# Side-chain replacements in a nanobody modelled against a bacterial response regulator

The target was a response regulator from Pseudomonadota, possibly a single domain of the protein.

Target sequence: MRVLLVDDDPFVRRVIAQELLSDLRIQLEGQAGTLREGRRLLMQHEFDVLMVDIRLGDGSGFELIEEAKKHRSAAE

Starting nanobody: EVQLQASGGGLVQAGGSLRLSCAASGRYFKYMDIAWFRQAPGKEREFVTAIYALPGSTSYTDSVKGRFTISRDNAKNTVYLEMNSLKPEDTAVYYCATPKRVVLGPSISIGDYAYWGQGTQVTVSS

Backbone model:
């Protein structure tokens, strides 16, 4: 299961990444700390799960969810 | 900023009904998953029910299925919990909460509801 993780706190992001990687079924395809970087991940990687903090320093994680849904019109 | 306010608690006789409200702030209410938890004296906080924005489904713990109904009103930025056929075992402080992160795709179990409303007391007398 390929995961993209977007969270603006590097310590929280590290903890979450380690918890995700403890499950051998999970592949962490990318991490980002901002909405802008998150958008780049959406274009650069195929993924099954997007996890995004609802508050990011440069905008709302909800915006990234909306964009991911459009990008995945065939992928969900 | 995410802010939640739970209200509508009170004292009711067994078999009675009550409706709780969770008012949420912010322009992204339509994407917010909102869950109700409860905590009885001397017990850990437990999941009761949730309404999910994506895809708009609901979930209930077994002990409340058929008795409780969760719904949302996007015009009022409010989630409702209608509680019917109340039992003394439903006595608890009820909290509404929303996750810190939004997840698109298959569920991954990292439970962190980070934004919590103040609790509202529900007391069901015999």

The site comprised a target strand, Val49 to Asp53, the loop after it and neighbouring helices. The binder's CDR3 ran along this strand, making backbone hydrogen bonds to target Leu50, Val52 and Ile54, while CDR1 and CDR2 met the helix bearing target Phe62 and Lys69. Numbering is sequential along each chain and follows no antibody scheme.

Every structure was computed, and every binding outcome was inferred from those models without measurement. Each design was compared with the template, the best design up to that point. All replacements were in the binder.

## The Phe62 helix and the central strand

Y28F left predicted binding essentially unchanged, and the template was kept. Either ring at this CDR1 position rested against target Phe62, suggesting that the hydroxyl contributed little.

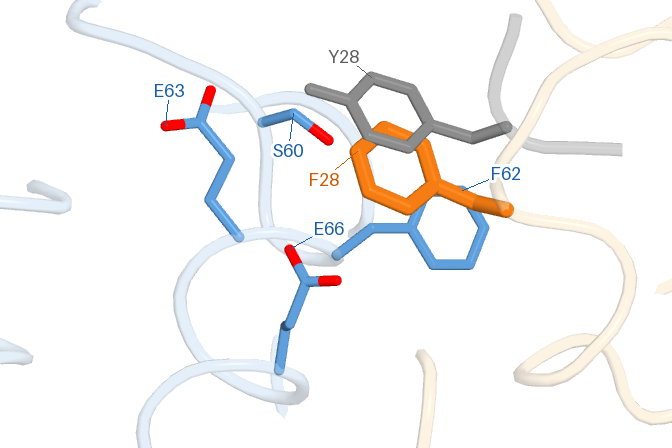
Y28F near target Phe62 and Glu66, with the old side chain in gray, the new one in orange and target residues in blue. The close-ups each come from a single predicted structure, whose polar contacts are dashed; a bond that most other predictions lack is treated as absent in the text.

R101H, in CDR3, improved predicted binding and was carried forward. Arginine had formed a salt bridge with target Asp7 and touched Ile16, Val52 and Asp53. Histidine kept these neighbours, hydrogen-bonded to Asp7 and reached target Met51, as binder Ile110 now also did. A compact polar ring may have fitted this partly hydrophobic site well enough to offset the lost salt bridge.

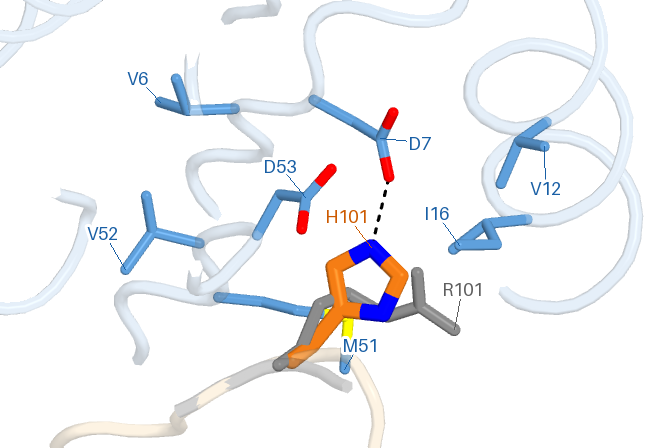
R101H among target Asp7, Ile16, Met51, Val52 and Asp53.

V103R was predicted to be tolerated, with no clear gain, so the template stood. This CDR3 side chain exchanged target Met51 for Val49, with small shifts in the contacts of binder Ile108 and Ile110. Arginine's aliphatic stem probably stood in for valine along the strand.

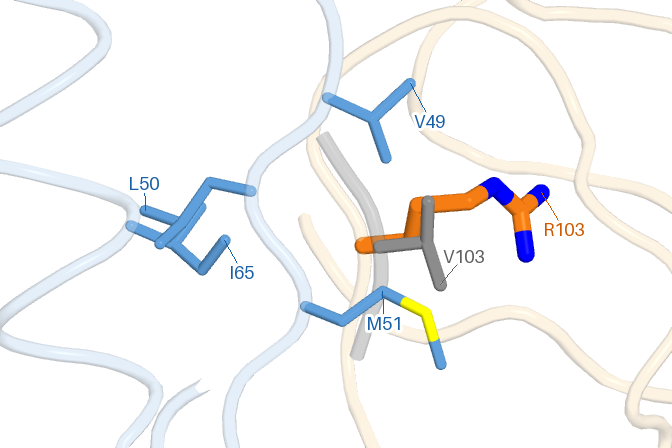
V103R beside target Val49, Leu50 and Met51.

G105L sharply reduced predicted binding and was discarded. The CDR3 glycine had only grazed target Asp48, and with leucine the binder could not be placed reliably, leaving no contacts to interpret. The loop may have needed glycine's small size or backbone freedom.

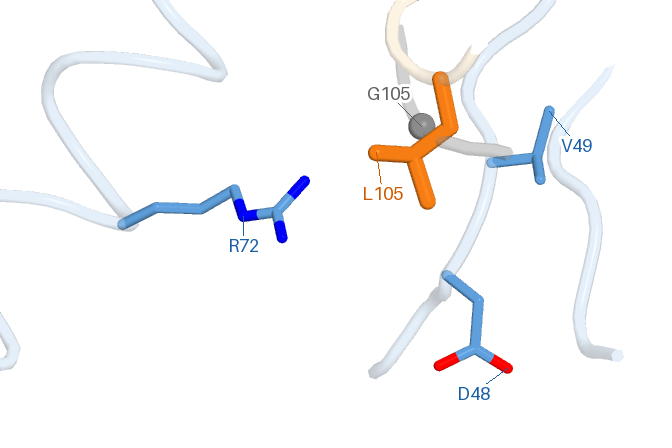
G105L near target Asp48, Val49 and Arg72.

The CDR3 pair H101F/V102I was predicted to be damaging and was not retained. Phe101 reached target Leu5 but lacked the hydrogen bond to Asp7. Ile102 kept its backbone bond to target Val52 and added Gly61, while binder Val103 lost target Met51. A nonpolar ring against a carboxylate was a plausible cost, although neither replacement was examined alone.

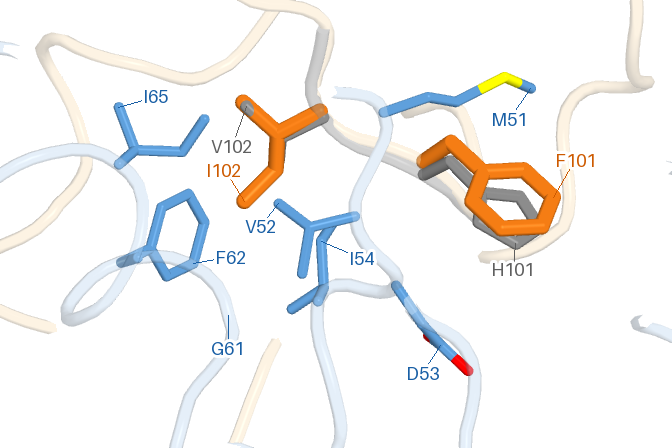
H101F/V102I with target Met51 to Ile54, Phe62 and Ile65.

## The flanks of CDR3 and the helical face

With V103R/I110L, predicted binding was improved, and this design became the template. Arg103 again met target Val49 in place of Met51. Further along CDR3, Leu110 kept target Met51 but left Ile16, and binder His101 lost both. Because V103R alone had been neutral, the gain probably came from leucine's different branching, by itself or together with Arg103. The contacts did not show why.

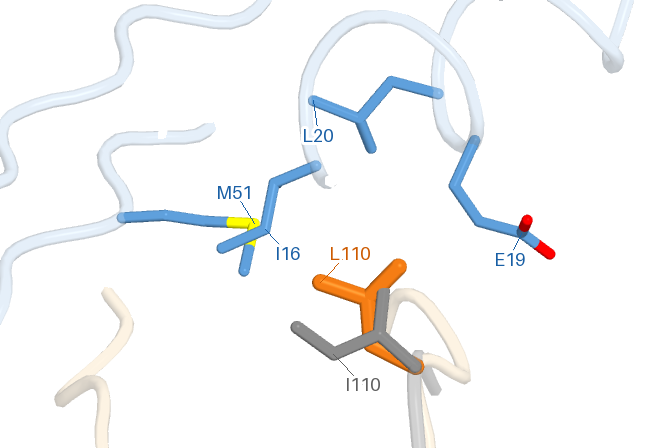
I110L near target Ile16, Glu19, Leu20 and Met51.

S109G was predicted to be advantageous and was adopted. Neither residue at this CDR3 position engaged the target consistently. Elsewhere, binder His101 regained target Met51, binder Leu110 moved from Met51 to Leu20, and binder Pro106 lost Val49. Glycine may have acted indirectly by letting the loop settle differently.

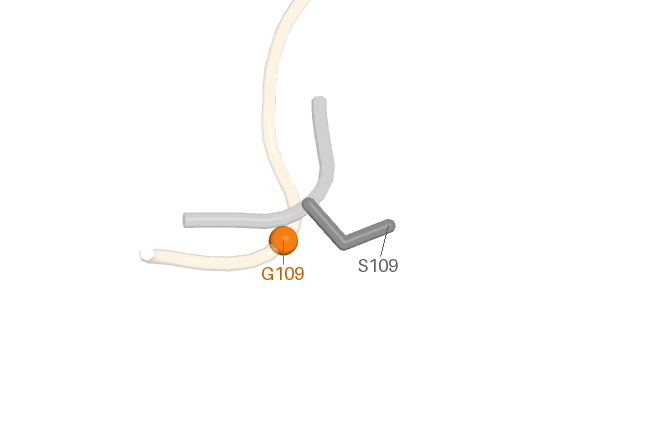
S109G, with no target residue close enough to be drawn.

Predicted binding was greatly reduced by Y115Q, so tyrosine stayed. At the end of CDR3, its ring had lain against target loop residues Ile54 and Arg55, whereas glutamine found no lasting partner. Binder Lys100 also lost its packing with target Asp53, and binder Ile108 with Leu20. A flexible amide apparently could not replace the broad aromatic surface.

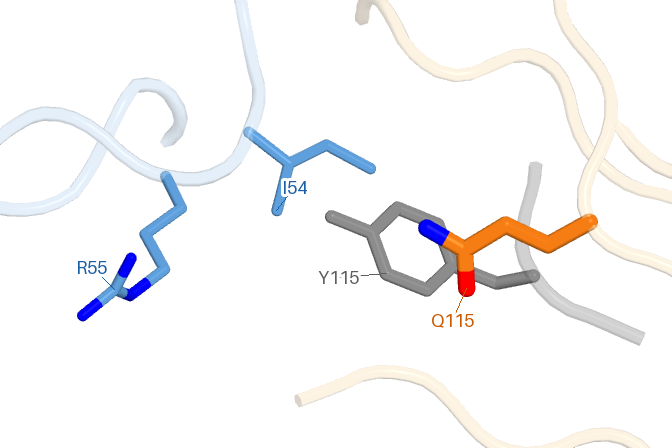
Y115Q beside target Ile54 and Arg55.

Y31F/R103I was predicted to be strongly damaging, and neither replacement was kept. In CDR1, Phe31 preserved the contacts with target Phe62, Ile65, Glu66 and Lys69 but could not hydrogen-bond to Glu66. Ile103 switched from target Val49 to Met51, which binder Leu110 also met, while binder Ile108 lost target Met1, Ile26 and Met51. The missing hydroxyl, the rearranged CDR3 packing or both could have been responsible.

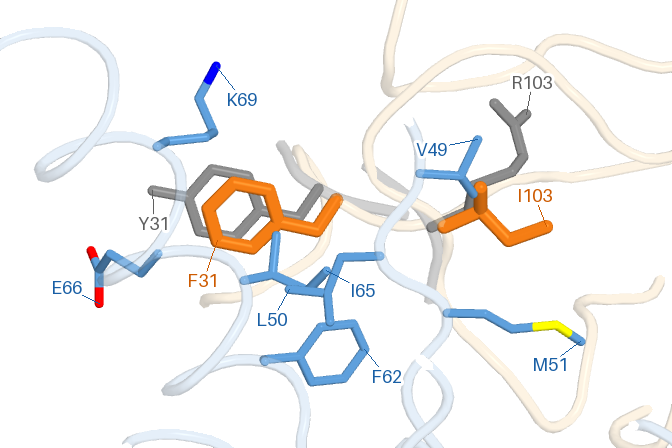
Y31F/R103I with target Val49, Met51, Phe62, Glu66 and Lys69.

G111I improved predicted binding and entered the template. Neither glycine nor isoleucine at this CDR3 position held a stable contact with the target, so the contacts offered no explanation. A β-branched residue might have restricted the loop in a useful way.

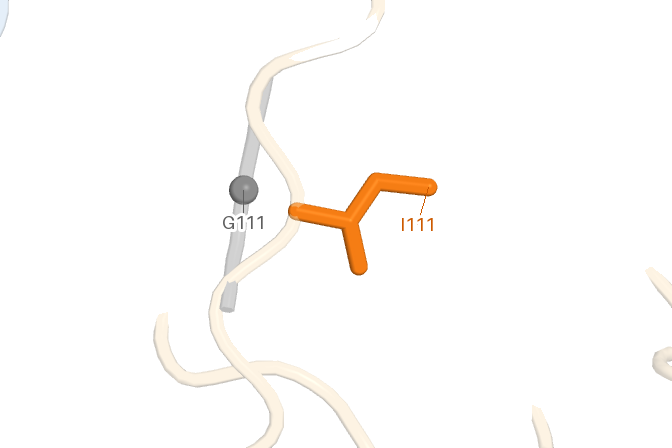
G111I, with no target residue within drawing range.

Y52N/S107V was predicted to be advantageous, and both replacements were carried forward. Position 52, in CDR2, had no persistent target contact before or after, and Val107, in CDR3, gave up serine's marginal touch on target Met1. Binder Ile108 gained target Val3, while binder Leu110 lost Leu20. The benefit appeared indirect and could not be assigned to either replacement.

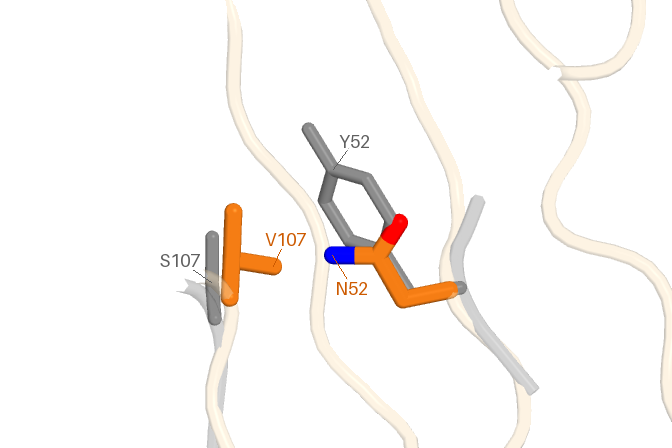
Y52N/S107V, with no target residue near enough to appear.

## Around target Glu66 and Asp7

Y31R reduced predicted binding severely and was rejected. Arginine formed a salt bridge with target Glu66 and still touched Phe62, but it lost tyrosine's packing against Ile65 and Lys69 and brought a positive charge close to that lysine. Poorer coverage of the helix and charge repulsion probably outweighed the new ion pair.

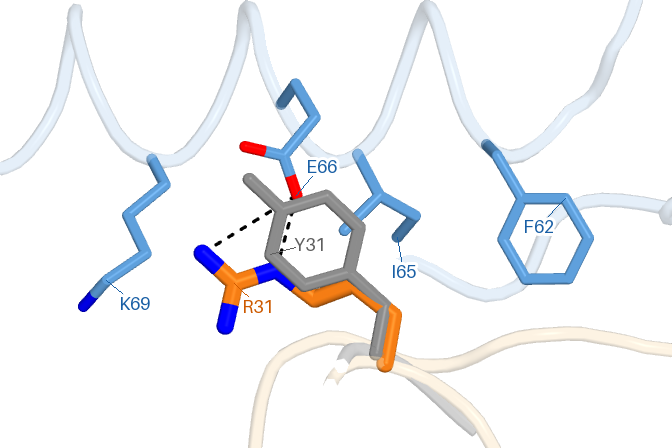
Y31R facing target Phe62, Ile65, Glu66 and Lys69.

After H101Y/D112E, predicted binding was about unchanged, and the template was retained. Tyr101 maintained a hydrogen bond to target Asp7 and additionally reached Leu5 and Ile16. Position 112, also in CDR3, had no regular target partner with either acid. The result was consistent with a preference for a hydrogen-bonding ring at 101, although opposing effects of the two replacements could not be excluded.

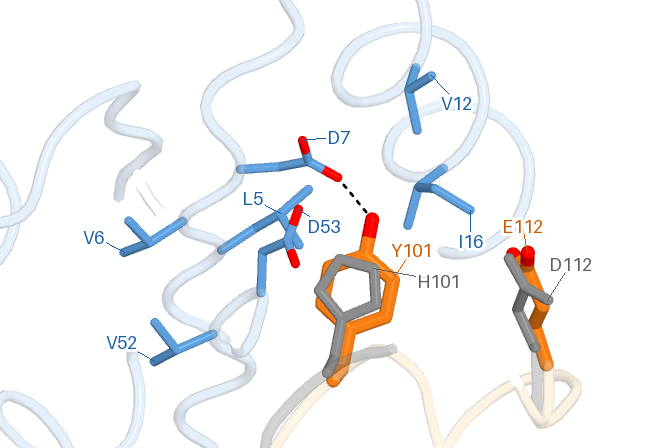
H101Y/D112E with target Leu5, Asp7, Ile16 and Asp53.

Y31G was predicted to be highly damaging and was set aside. Glycine merely brushed target Phe62, giving up the rest of the helix and the hydrogen bond to Glu66. Binder Leu54, in CDR2, also lost target Lys69, suggesting that tyrosine both covered the helix and supported a neighbouring contact.

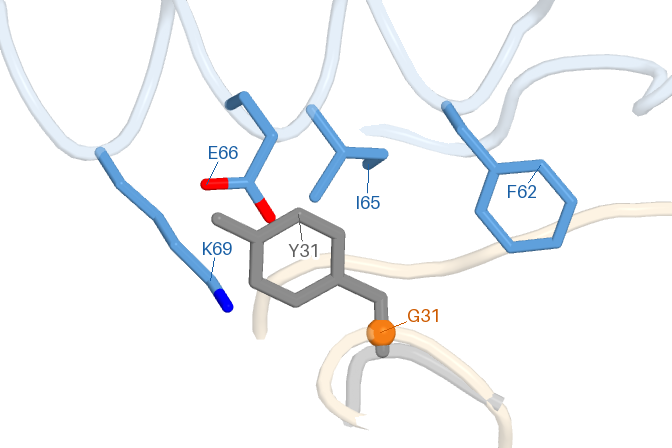
Y31G opposite target Phe62, Ile65, Glu66 and Lys69.

## The base of CDR3 and the target's Ile54 loop

P99I greatly reduced predicted binding, and proline was kept. Both residues made only glancing contact with target Ile54. Binder Pro106 gained target Val49 and binder Ile108 lost Val3, shifts that hardly explained so large an effect. Proline's constrained backbone may have helped direct CDR3 toward the target strand.

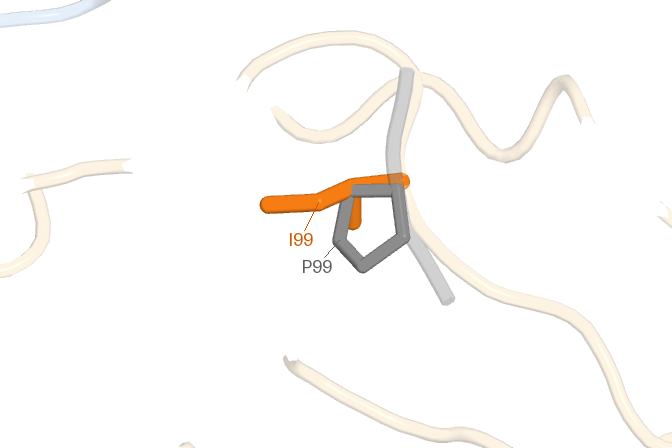
P99I, with no target residue close enough to be shown.

Y115K was predicted to be very damaging and was not adopted. Lysine lost the ring's contact with target Ile54, and binder Ile108 again parted from target Leu20. As with glutamine, a flexible polar side chain seemed a poor substitute for an aromatic one.

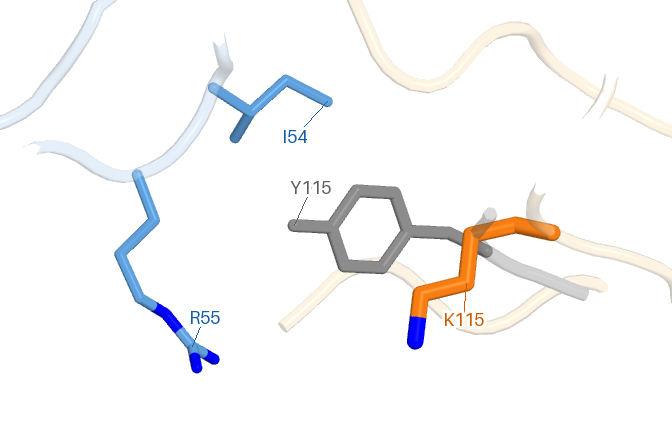
Y115K near target Ile54 and Arg55.

## The whole interface

The best design was Y52N/R101H/V103R/S107V/S109G/I110L/G111I. Its predicted binding was greatly improved over the starting nanobody, and its interface was modelled with confidence.

Final sequence: EVQLQASGGGLVQAGGSLRLSCAASGRYFKYMDIAWFRQAPGKEREFVTAINALPGSTSYTDSVKGRFTISRDNAKNTVYLEMNSLKPEDTAVYYCATPKHVRLGPVIGLIDYAYWGQGTQVTVSS

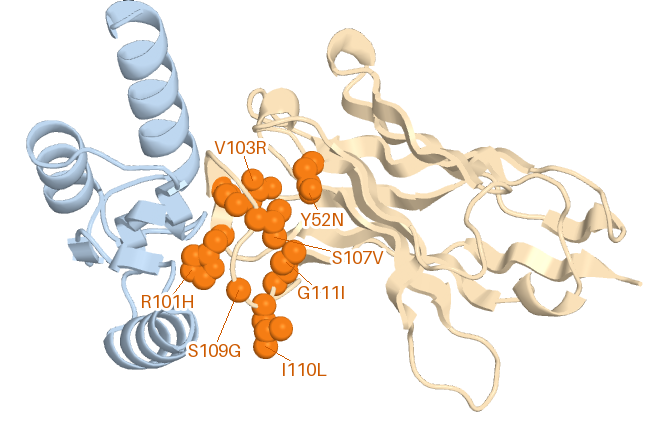
The final complex, with the target in pale blue, the binder in pale orange and side chains that differ from the start as orange spheres.

The predictions favoured a CDR3 paired with the target strand through the backbones of Lys100, Val102 and Leu104. In the final model, Val102 and Leu104 also laid aliphatic side chains against the Phe62 helix, and Lys100 formed salt bridges with target Asp7 and Asp53. Binder Ile108 occupied a hydrophobic patch of target Met1, Val3, Leu20, Ile26, Val49 and Met51.

Around this core, the models preferred tyrosine at binder position 31 to cover the helix and bond to target Glu66, tyrosine at 115 against target Ile54, and a ring at 101 able to hydrogen-bond to target Asp7. Position 28 accepted tyrosine or phenylalanine, and 103 accepted valine or arginine, the latter favoured in combination with Leu110. Loop shape appeared to matter too, since Gly109 and Ile111 helped without steady contact.

The predictions argued against removing the rings at 31 and 115, bringing positive charge close to target Lys69, or exchanging binder Pro99 or Gly105 for a bulky aliphatic residue.